User: The target is an RRM domain-containing protein from Agaricomycetes.

Target sequence: MSKRLYVGKLPPDARTDDVQRFFEQEAGCKIADCRVMTGFGFIEMETSEDADNAIRLDGREFEGAPIVVQYAKESRPRREPPRDMRSSGRRPGVPVIITNVSRDVSWQDLKDFGREAGGGVTFADIDRDVPNQGILEYYTLEEAERAVRELDGRELRGHTVSLRLQDTVCTFSVFVSCRVT

Starting minibinder: SDYNYYYRLLDYYYPGWSDEKIDRYARVLERLSEEDREYLLELMAEGYDPEMMAMIFDNAEEILRNQ

In silico complex, binder last:
Amino acid sequence: MSKRLYVGKLPPDARTDDVQRFFEQEAGCKIADCRVMTGFGFIEMETSEDADNAIRLDGREFEGAPIVVQYAKESRPRREPPRDMRSSGRRPGVPVIITNVSRDVSWQDLKDFGREAGGGVTFADIDRDVPNQGILEYYTLEEAERAVRELDGRELRGHTVSLRLQDTVCTFSVFVSCRVT
Amino acid sequence: SDYNYYYRLLDYYYPGWSDEKIDRYARVLERLSEEDREYLLELMAEGYDPEMMAMIFDNAEEILRNQ
Repeated sequence: MSKRLYVGKLPPDARTDDVQRFFEQEAGCKIADCRVMTGFGFIEMETSEDADNAIRLDGREFEGAPIVVQYAKESRPRREPPRDMRSSGRRPGVPVIITNVSRDVSWQDLKDFGREAGGGVTFADIDRDVPNQGILEYYTLEEAERAVRELDGRELRGHTVSLRLQDTVCTFSVFVSCRVT
Repeated sequence: SDYNYYYRLLDYYYPGWSDEKIDRYARVLERLSEEDREYLLELMAEGYDPEMMAMIFDNAEEILRNQ
């Protein structure tokens, strides 16, 4: 995305046409698209050369205050939100059991820990019936497997935790499936 | 309320952010105009750098605080 720029620290009343004019006049660039929201905007330039020229306006005053101009960098591919997230229903996750969890660990701490392997955690909770045990659920089996591989044996608040995939062997057809909580 | 939806969405897209940060930004999403909110949600789906997105949310929070 070498042709798209983020523009920040815009005055709240900045308008799209004012921002577009500013960039065209001050950097001599050609703009393909300009979209300004309250306090920031994105500008798509016609060419990467135009974007390179426009980046030089970082720190320049716009309507009395310095603005931020940066390349708009993508760090991951586009990902649509899960379909069920707005409703009360949740997609089933792939469960991972975590043991030897300190009593000081909150479900939020557990969730943050579960993400350290780079996977998406769909659910985390402390088991209220089994002391020092929690559950982490991941979006995919591959993410759950990576989490077990990378996080098993690590410290969490001074305790070495153990992770394992929840047993998913199904020998009967009735509602036996991966646990969803 | 839409807070829980925004919280879950931020958590899904930015798993490296603290709960405190996600709480703050979910509240920002609640308070933004519909147009600004929809654009920010679109940006979240696009996969822009988390540091840049945090700057956007921090700036929006400051603007809302000063209203």

Reply: All structures and effects on binding described here come from a prediction model, not from laboratory tests.

User: With the starting binder as the reference, what does Met55Gln do in its fourth helix?

Reply: Computed binding goes up, and this mutant becomes the reference. Methionine only grazes target Tyr6 and Gln70; glutamine grazes these and Val68. A polar amide may suit this edge of the target's sheet, though such light contacts hardly explain the gain.

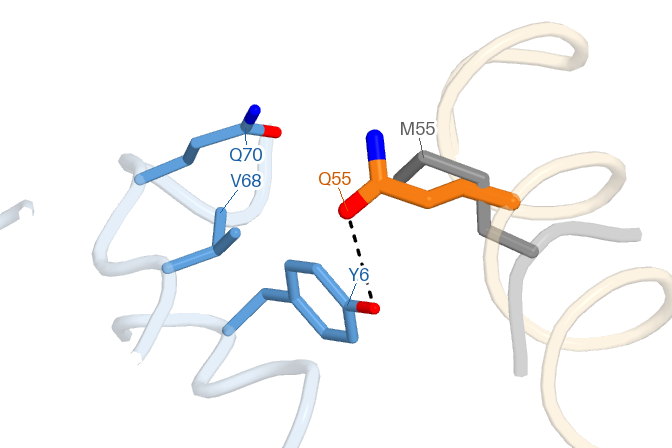
Met55Gln near target Tyr6, Val68 and Gln70, with the old side chain gray, the new one orange and target residues blue. The close-ups each come from a single predicted structure, whose polar contacts are dashed; the text counts only contacts that most of the models share.

User: What about Ala60Ile, further along that helix?

Reply: It is predicted to be harmless, and the reference stays. Alanine has no consistent contact, while the larger isoleucine reaches target Phe40. The added hydrophobic contact brings no clear benefit.

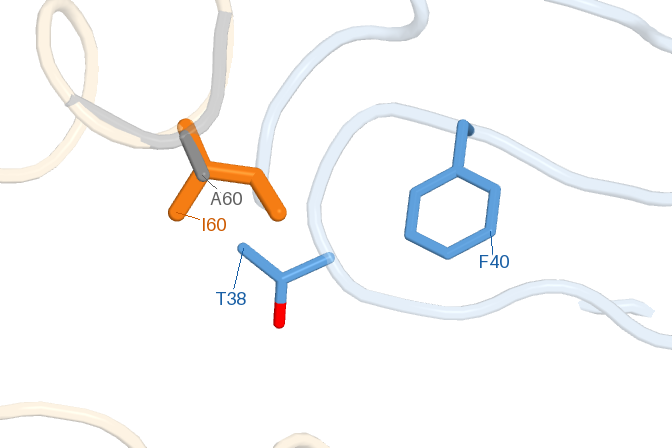
Ala60Ile with target Thr38 and Phe40.

User: And Met52Trp, also in the fourth helix?

Reply: Computed binding drops sharply. Methionine rests against Tyr6 and Phe42 on the target's sheet. Tryptophan keeps both and adds Ala72, but binder Ile63 loses target Pro12. The rigid, bulky ring may disturb a fit that flexible methionine allows.

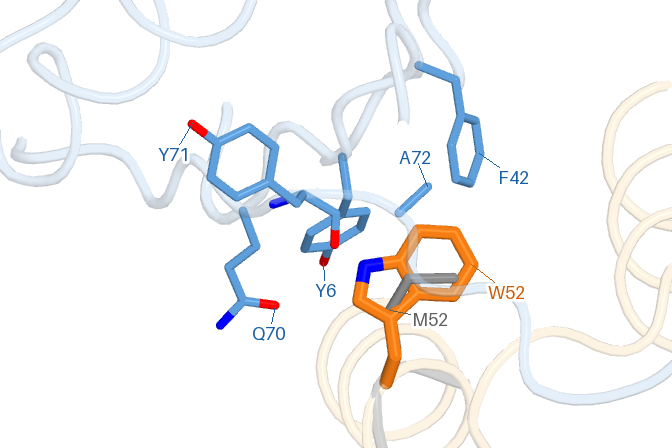
Met52Trp among target Tyr6, Phe42 and Ala72.

User: What happens with Tyr13Asp in the first helix, Glu42Gln in the third and Gly47Val in the following loop?

Reply: Together they are predicted to impair binding severely, leaving no reliable placement for the binder. In the reference, Tyr13 lies against target Arg76 and Arg79 and hydrogen-bonds to the latter's backbone. Binder Glu42 forms a salt bridge with target Arg78, and Gly47 makes backbone hydrogen bonds with target Ser75 and Arg76. All three hold the same long target loop, so no single substitution can be blamed.

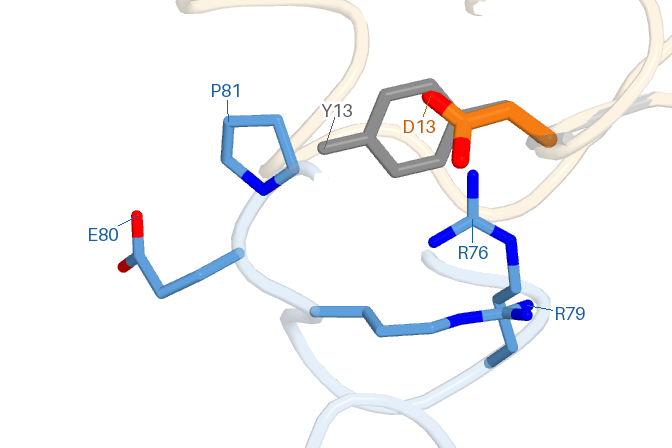
Tyr13Asp with target Arg76, Arg79 and Pro81.

User: What if Tyr13Glu is paired with Gly47Asp?

Reply: Computed binding falls steeply, again without a trustworthy complex. Acidic residues might seem suited to an arginine-rich target loop, but they probably cannot replace tyrosine's broad ring or glycine's close backbone approach. Their separate effects are unknown.

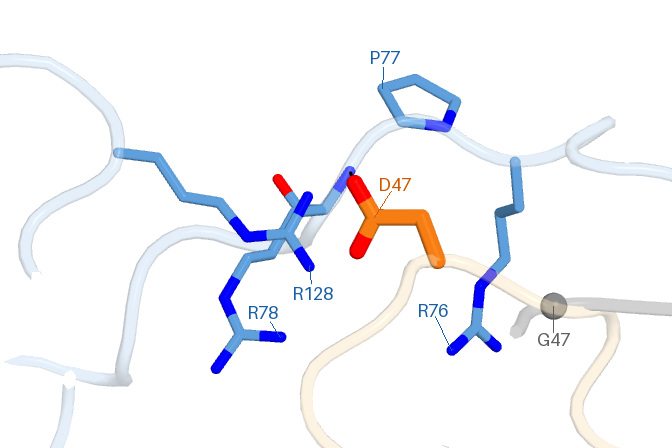
Gly47Asp near target Arg76, Pro77 and Arg78.

User: How do Tyr39Phe and Ala45Glu in the third helix fare with Asn59His in the fourth?

Reply: They are predicted to improve binding, making this the new reference. Phe39 keeps tyrosine's contacts with target Arg35, Met37, Phe40 and Phe42, a largely nonpolar patch. Glu45 retains alanine's backbone bond to target Arg79 and adds a salt bridge to Arg78. Asparagine bonded to the backbone of target Gly39; His59 instead leans on target Lys9 and Gly39 and bonds to the backbone of Leu10. The credit cannot be divided.

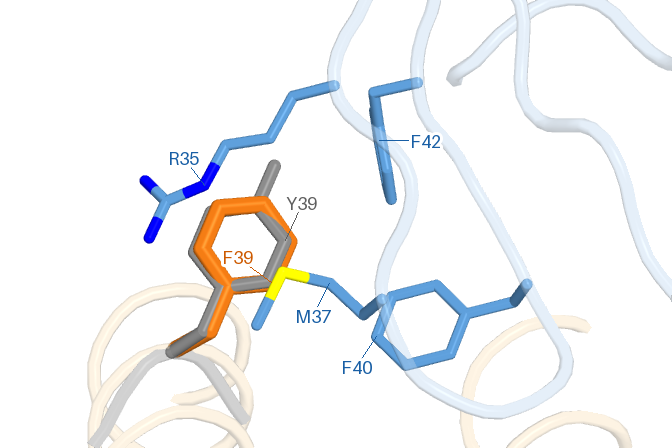
Tyr39Phe with target Arg35, Met37, Phe40 and Phe42.

User: What does Pro15Leu do, in the loop after the first helix?

Reply: Computed binding is about the same, so the reference stands. Proline only brushes target Arg115, and leucine finds no lasting partner. Binder Asn4 and Tyr7 gain contacts with the target's helix, without evident benefit.

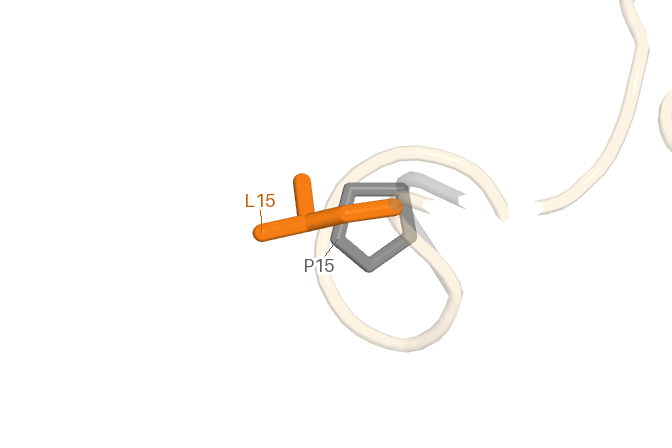
Pro15Leu, with no target residue close enough to be drawn.

User: And Tyr7Glu and Tyr13Met in the first helix, with Ile63Thr in the fourth?

Reply: The combination is predicted to be very harmful. Tyr7 lies against target Trp107 and Lys111, and glutamate gives up both. Met13 stays near target Arg79 but lacks tyrosine's hydrogen bond to its backbone. The smaller Thr63 keeps target Thr38 and loses Pro12. Any of these losses could contribute.

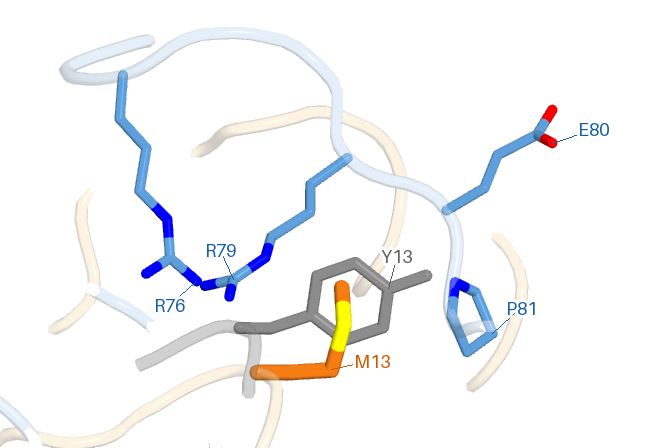
Tyr13Met with target Arg76, Arg79 and Pro81.

User: What about Tyr5Glu, Leu9Gln and Tyr13Lys, all along the first helix?

Reply: Computed binding goes far down, and no dependable arrangement emerges. The original side chains cover target Arg76, Arg79, Pro81, Met85 and Arg86. Making them all polar or charged probably removes a hydrophobic face, and lysine may also be repelled by the arginines.

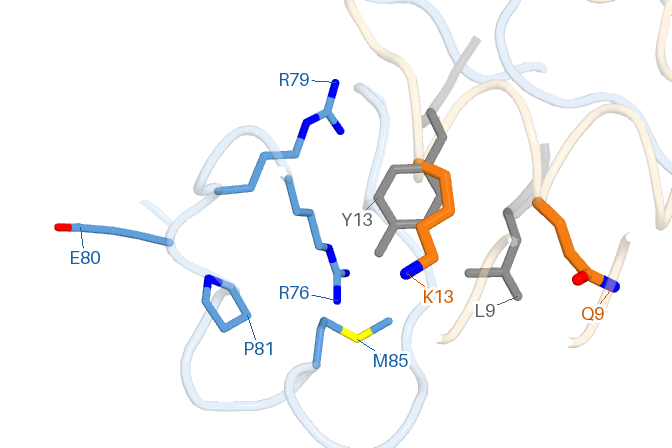
Tyr13Lys and Leu9Gln with target Arg76, Arg79, Pro81 and Met85.

User: How does Tyr7His with Arg8Met compare, in the same helix?

Reply: The pair is predicted to be neutral and is not kept. His7 loses tyrosine's contact with target Trp107 and only skims Lys111. Met8 keeps target Met85 while trading Pro92 for Thr122 and Tyr139. Either these contacts matter little or the changes offset each other.

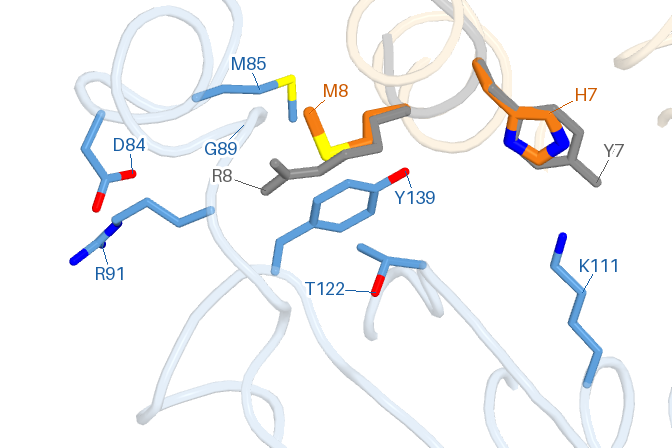
Arg8Met and Tyr7His near target Met85, Lys111, Thr122 and Tyr139.

User: What comes of Leu9Ile in the first helix with Met53Ile in the fourth?

Reply: Computed binding rises, and both pass into the reference. Ile9 touches target Pro81 and Met85 as leucine did, while neither residue at binder position 53 holds a target contact. Binder Tyr12 gains contact with target Pro81 and a hydrogen bond to the backbone of Glu80. Either isoleucine might subtly reseat the helices.

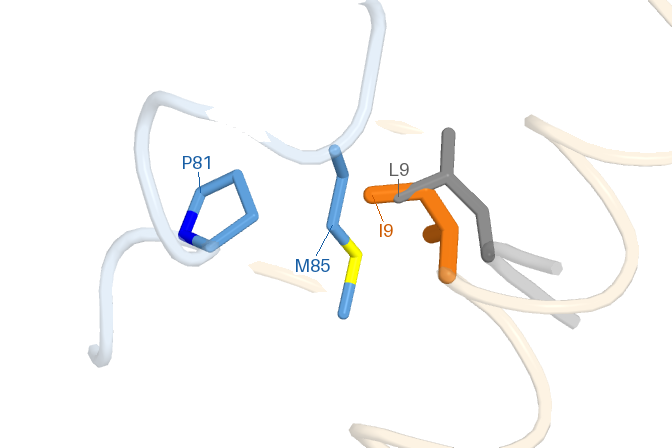
Leu9Ile with target Pro81 and Met85.

User: What about Ser1Ile at the terminus, Tyr5Asp in the first helix and Asp23Phe in the second?

Reply: These are predicted to impair binding. Ile1 adds only a glancing touch on target Arg86. Asp5 exchanges tyrosine's contacts with target Met85 and Arg86 for a salt bridge to Arg90, and binder Ile9 loses target Pro81. Phe23 stays beside target Trp107 but cannot make aspartate's hydrogen bond to Gln108. The new contacts apparently fail to compensate.

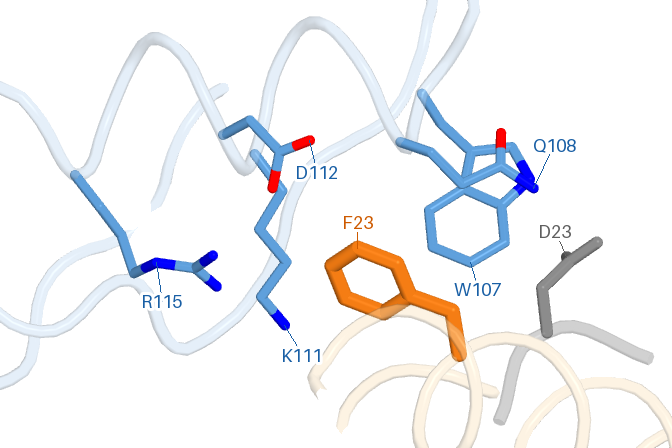
Asp23Phe near target Trp107 and Gln108.

User: And Phe39Leu, Glu45Asp and His59Glu, across the third and fourth helices?

Reply: Computed binding declines greatly, and the binder shifts position. Leu39 no longer reaches target Phe40 or Phe42. The shorter Asp45 loses the salt bridge to target Arg78 and the backbone bond to Arg79. Glu59 leaves target Lys9, Leu10 and Gly39 for Tyr6 and Phe40. With everything moving, no one cause stands out.

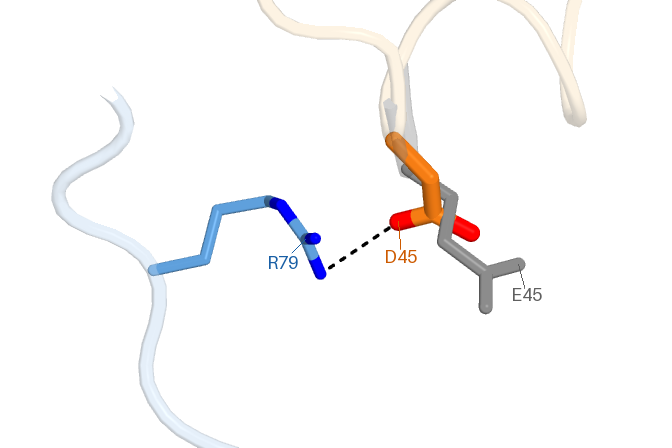
Glu45Asp near target Arg79.

User: What do Leu43Val and His59Trp do in those same helices?

Reply: They are predicted to be harmless, leaving the reference as it is. The smaller Val43 loses target Phe40 but keeps Phe42. Trp59 reproduces histidine's contacts, including the bond to the backbone of target Leu10, plausibly because both rings carry an NH donor.

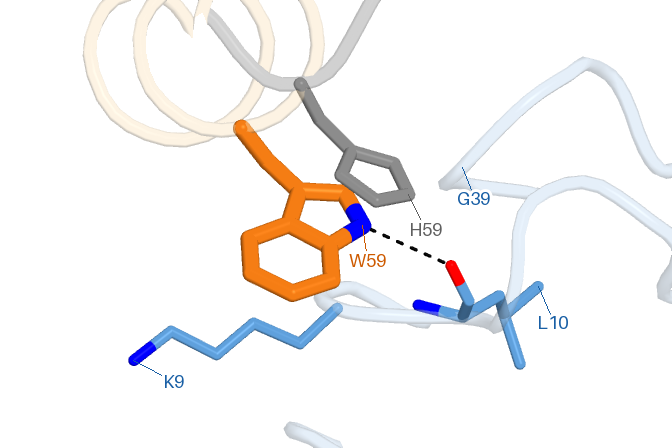
His59Trp with target Lys9, Leu10 and Gly39.

User: How about Tyr48Trp, in the loop before the fourth helix?

Reply: Computed binding goes down. Tyrosine hydrogen-bonds to target Arg4 and sits against Phe42, Ala72 and Glu74. Tryptophan still touches Arg4 and adds Lys73, but loses the hydrogen bond and Phe42. The site seems to favor tyrosine's hydroxyl and narrower ring.

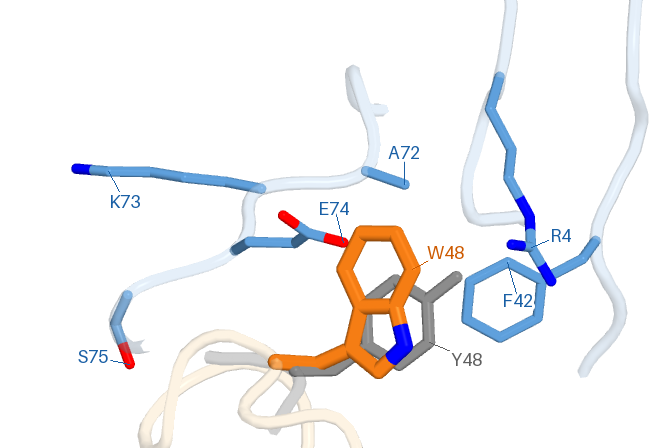
Tyr48Trp among target Arg4, Phe42, Ala72, Lys73 and Glu74.

User: What happens with Leu43Gln and Glu45Ala in the third helix?

Reply: Computed binding holds level, and the reference is retained. Gln43, like valine, keeps target Phe42 without Phe40. Ala45 loses the salt bridge to target Arg78 but preserves the backbone bond to Arg79, and no longer puts a negative charge beside Glu80. That salt bridge therefore looks dispensable here.

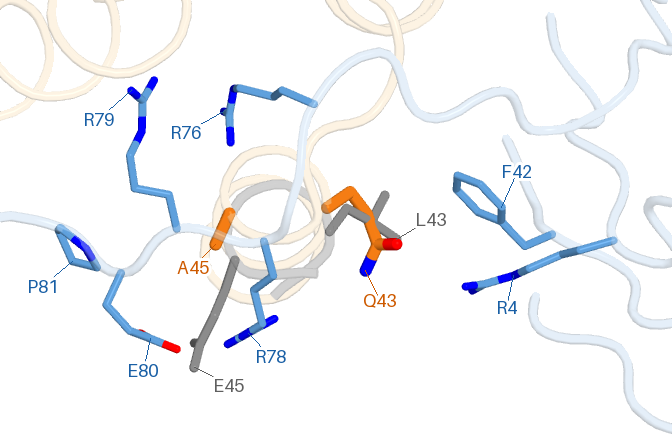
Glu45Ala and Leu43Gln near target Phe42, Arg78, Arg79 and Glu80.

User: What does Tyr13Ile do by itself in the first helix?

Reply: It is predicted to be harmful. Isoleucine touches target Pro81 and bonds to Arg76 and Arg79 through its own backbone, but gives up tyrosine's packing against those arginines and its side-chain hydrogen bond. An aromatic ring with a hydroxyl seems to matter, consistent with every mutant that replaces it.

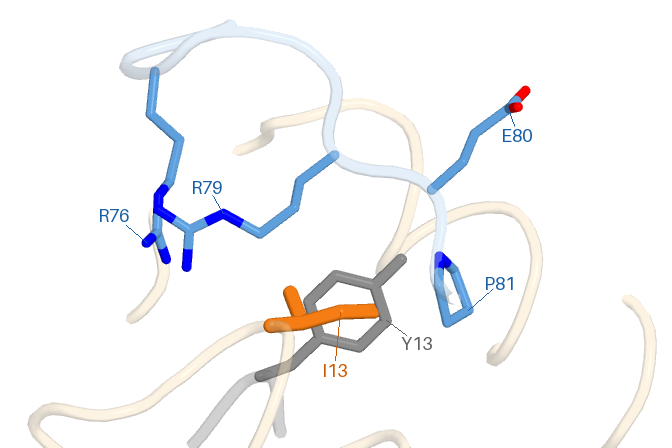
Tyr13Ile with target Arg76, Arg79 and Pro81.

User: And Ile9Leu, Phe39Tyr and His59Leu, in the first, third and fourth helices?

Reply: Computed binding goes down markedly. Leu9 and Tyr39 restore starting residues and keep the same target partners as those they replace. Leu59 still touches target Lys9 and Gly39, but its side chain cannot bond to the backbone of Leu10. That loss is a plausible cause, though the reversions may contribute.

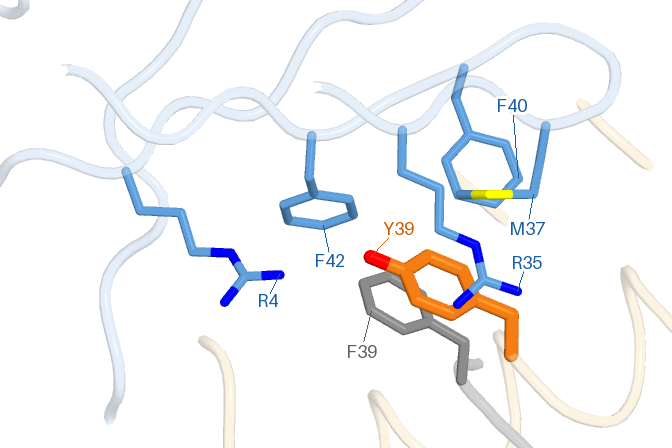
Phe39Tyr with target Arg35, Met37, Phe40 and Phe42.

User: Which design comes out best?

Reply: The one carrying Leu9Ile, Tyr39Phe, Ala45Glu, Met53Ile, Met55Gln and Asn59His. It is predicted to bind far better than the start, with a confidently modelled interface in which Gln55 also hydrogen-bonds to target Tyr6.

Final sequence: SDYNYYYRILDYYYPGWSDEKIDRYARVLERLSEEDREFLLELMEEGYDPEMIAQIFDHAEEILRNQ

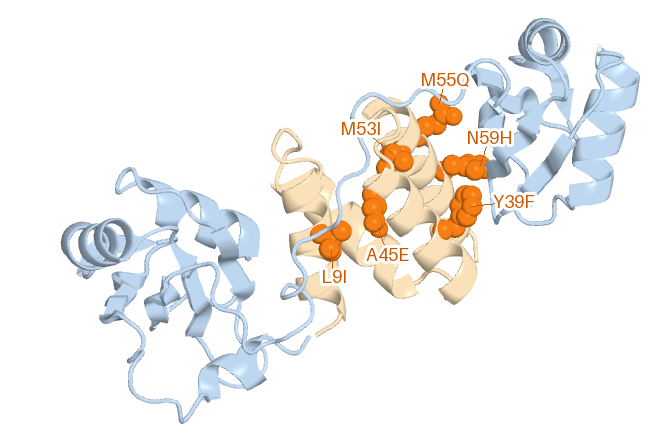
The final complex, with the target pale blue, the binder pale orange and side chains that differ from the start as orange spheres.

User: What does this target want from a binder?

Reply: The predictions favor covering the target's sheet while gripping its arginine-rich loop. On the sheet, they favor binder Phe39 over the nonpolar patch, flexible Met52, polar Gln55, and Tyr48 bonded to target Arg4. Binder position 59 appears to suit a ring that can donate a hydrogen bond, either histidine or tryptophan.

Along the loop, they favor binder Tyr13 against the arginines, a hydrophobic face formed by Tyr5, Ile9 and Tyr12, and close backbone pairing at position 45 and Gly47. Several of these preferences rest on combined substitutions and remain tentative. Binder positions 15, 43 and 60 tolerate the changes tried.

The predictions argue against tryptophan at binder positions 48 or 52, against replacing Tyr13, and against trading the loop's aromatic and backbone contacts for charges merely because the target carries the opposite charge.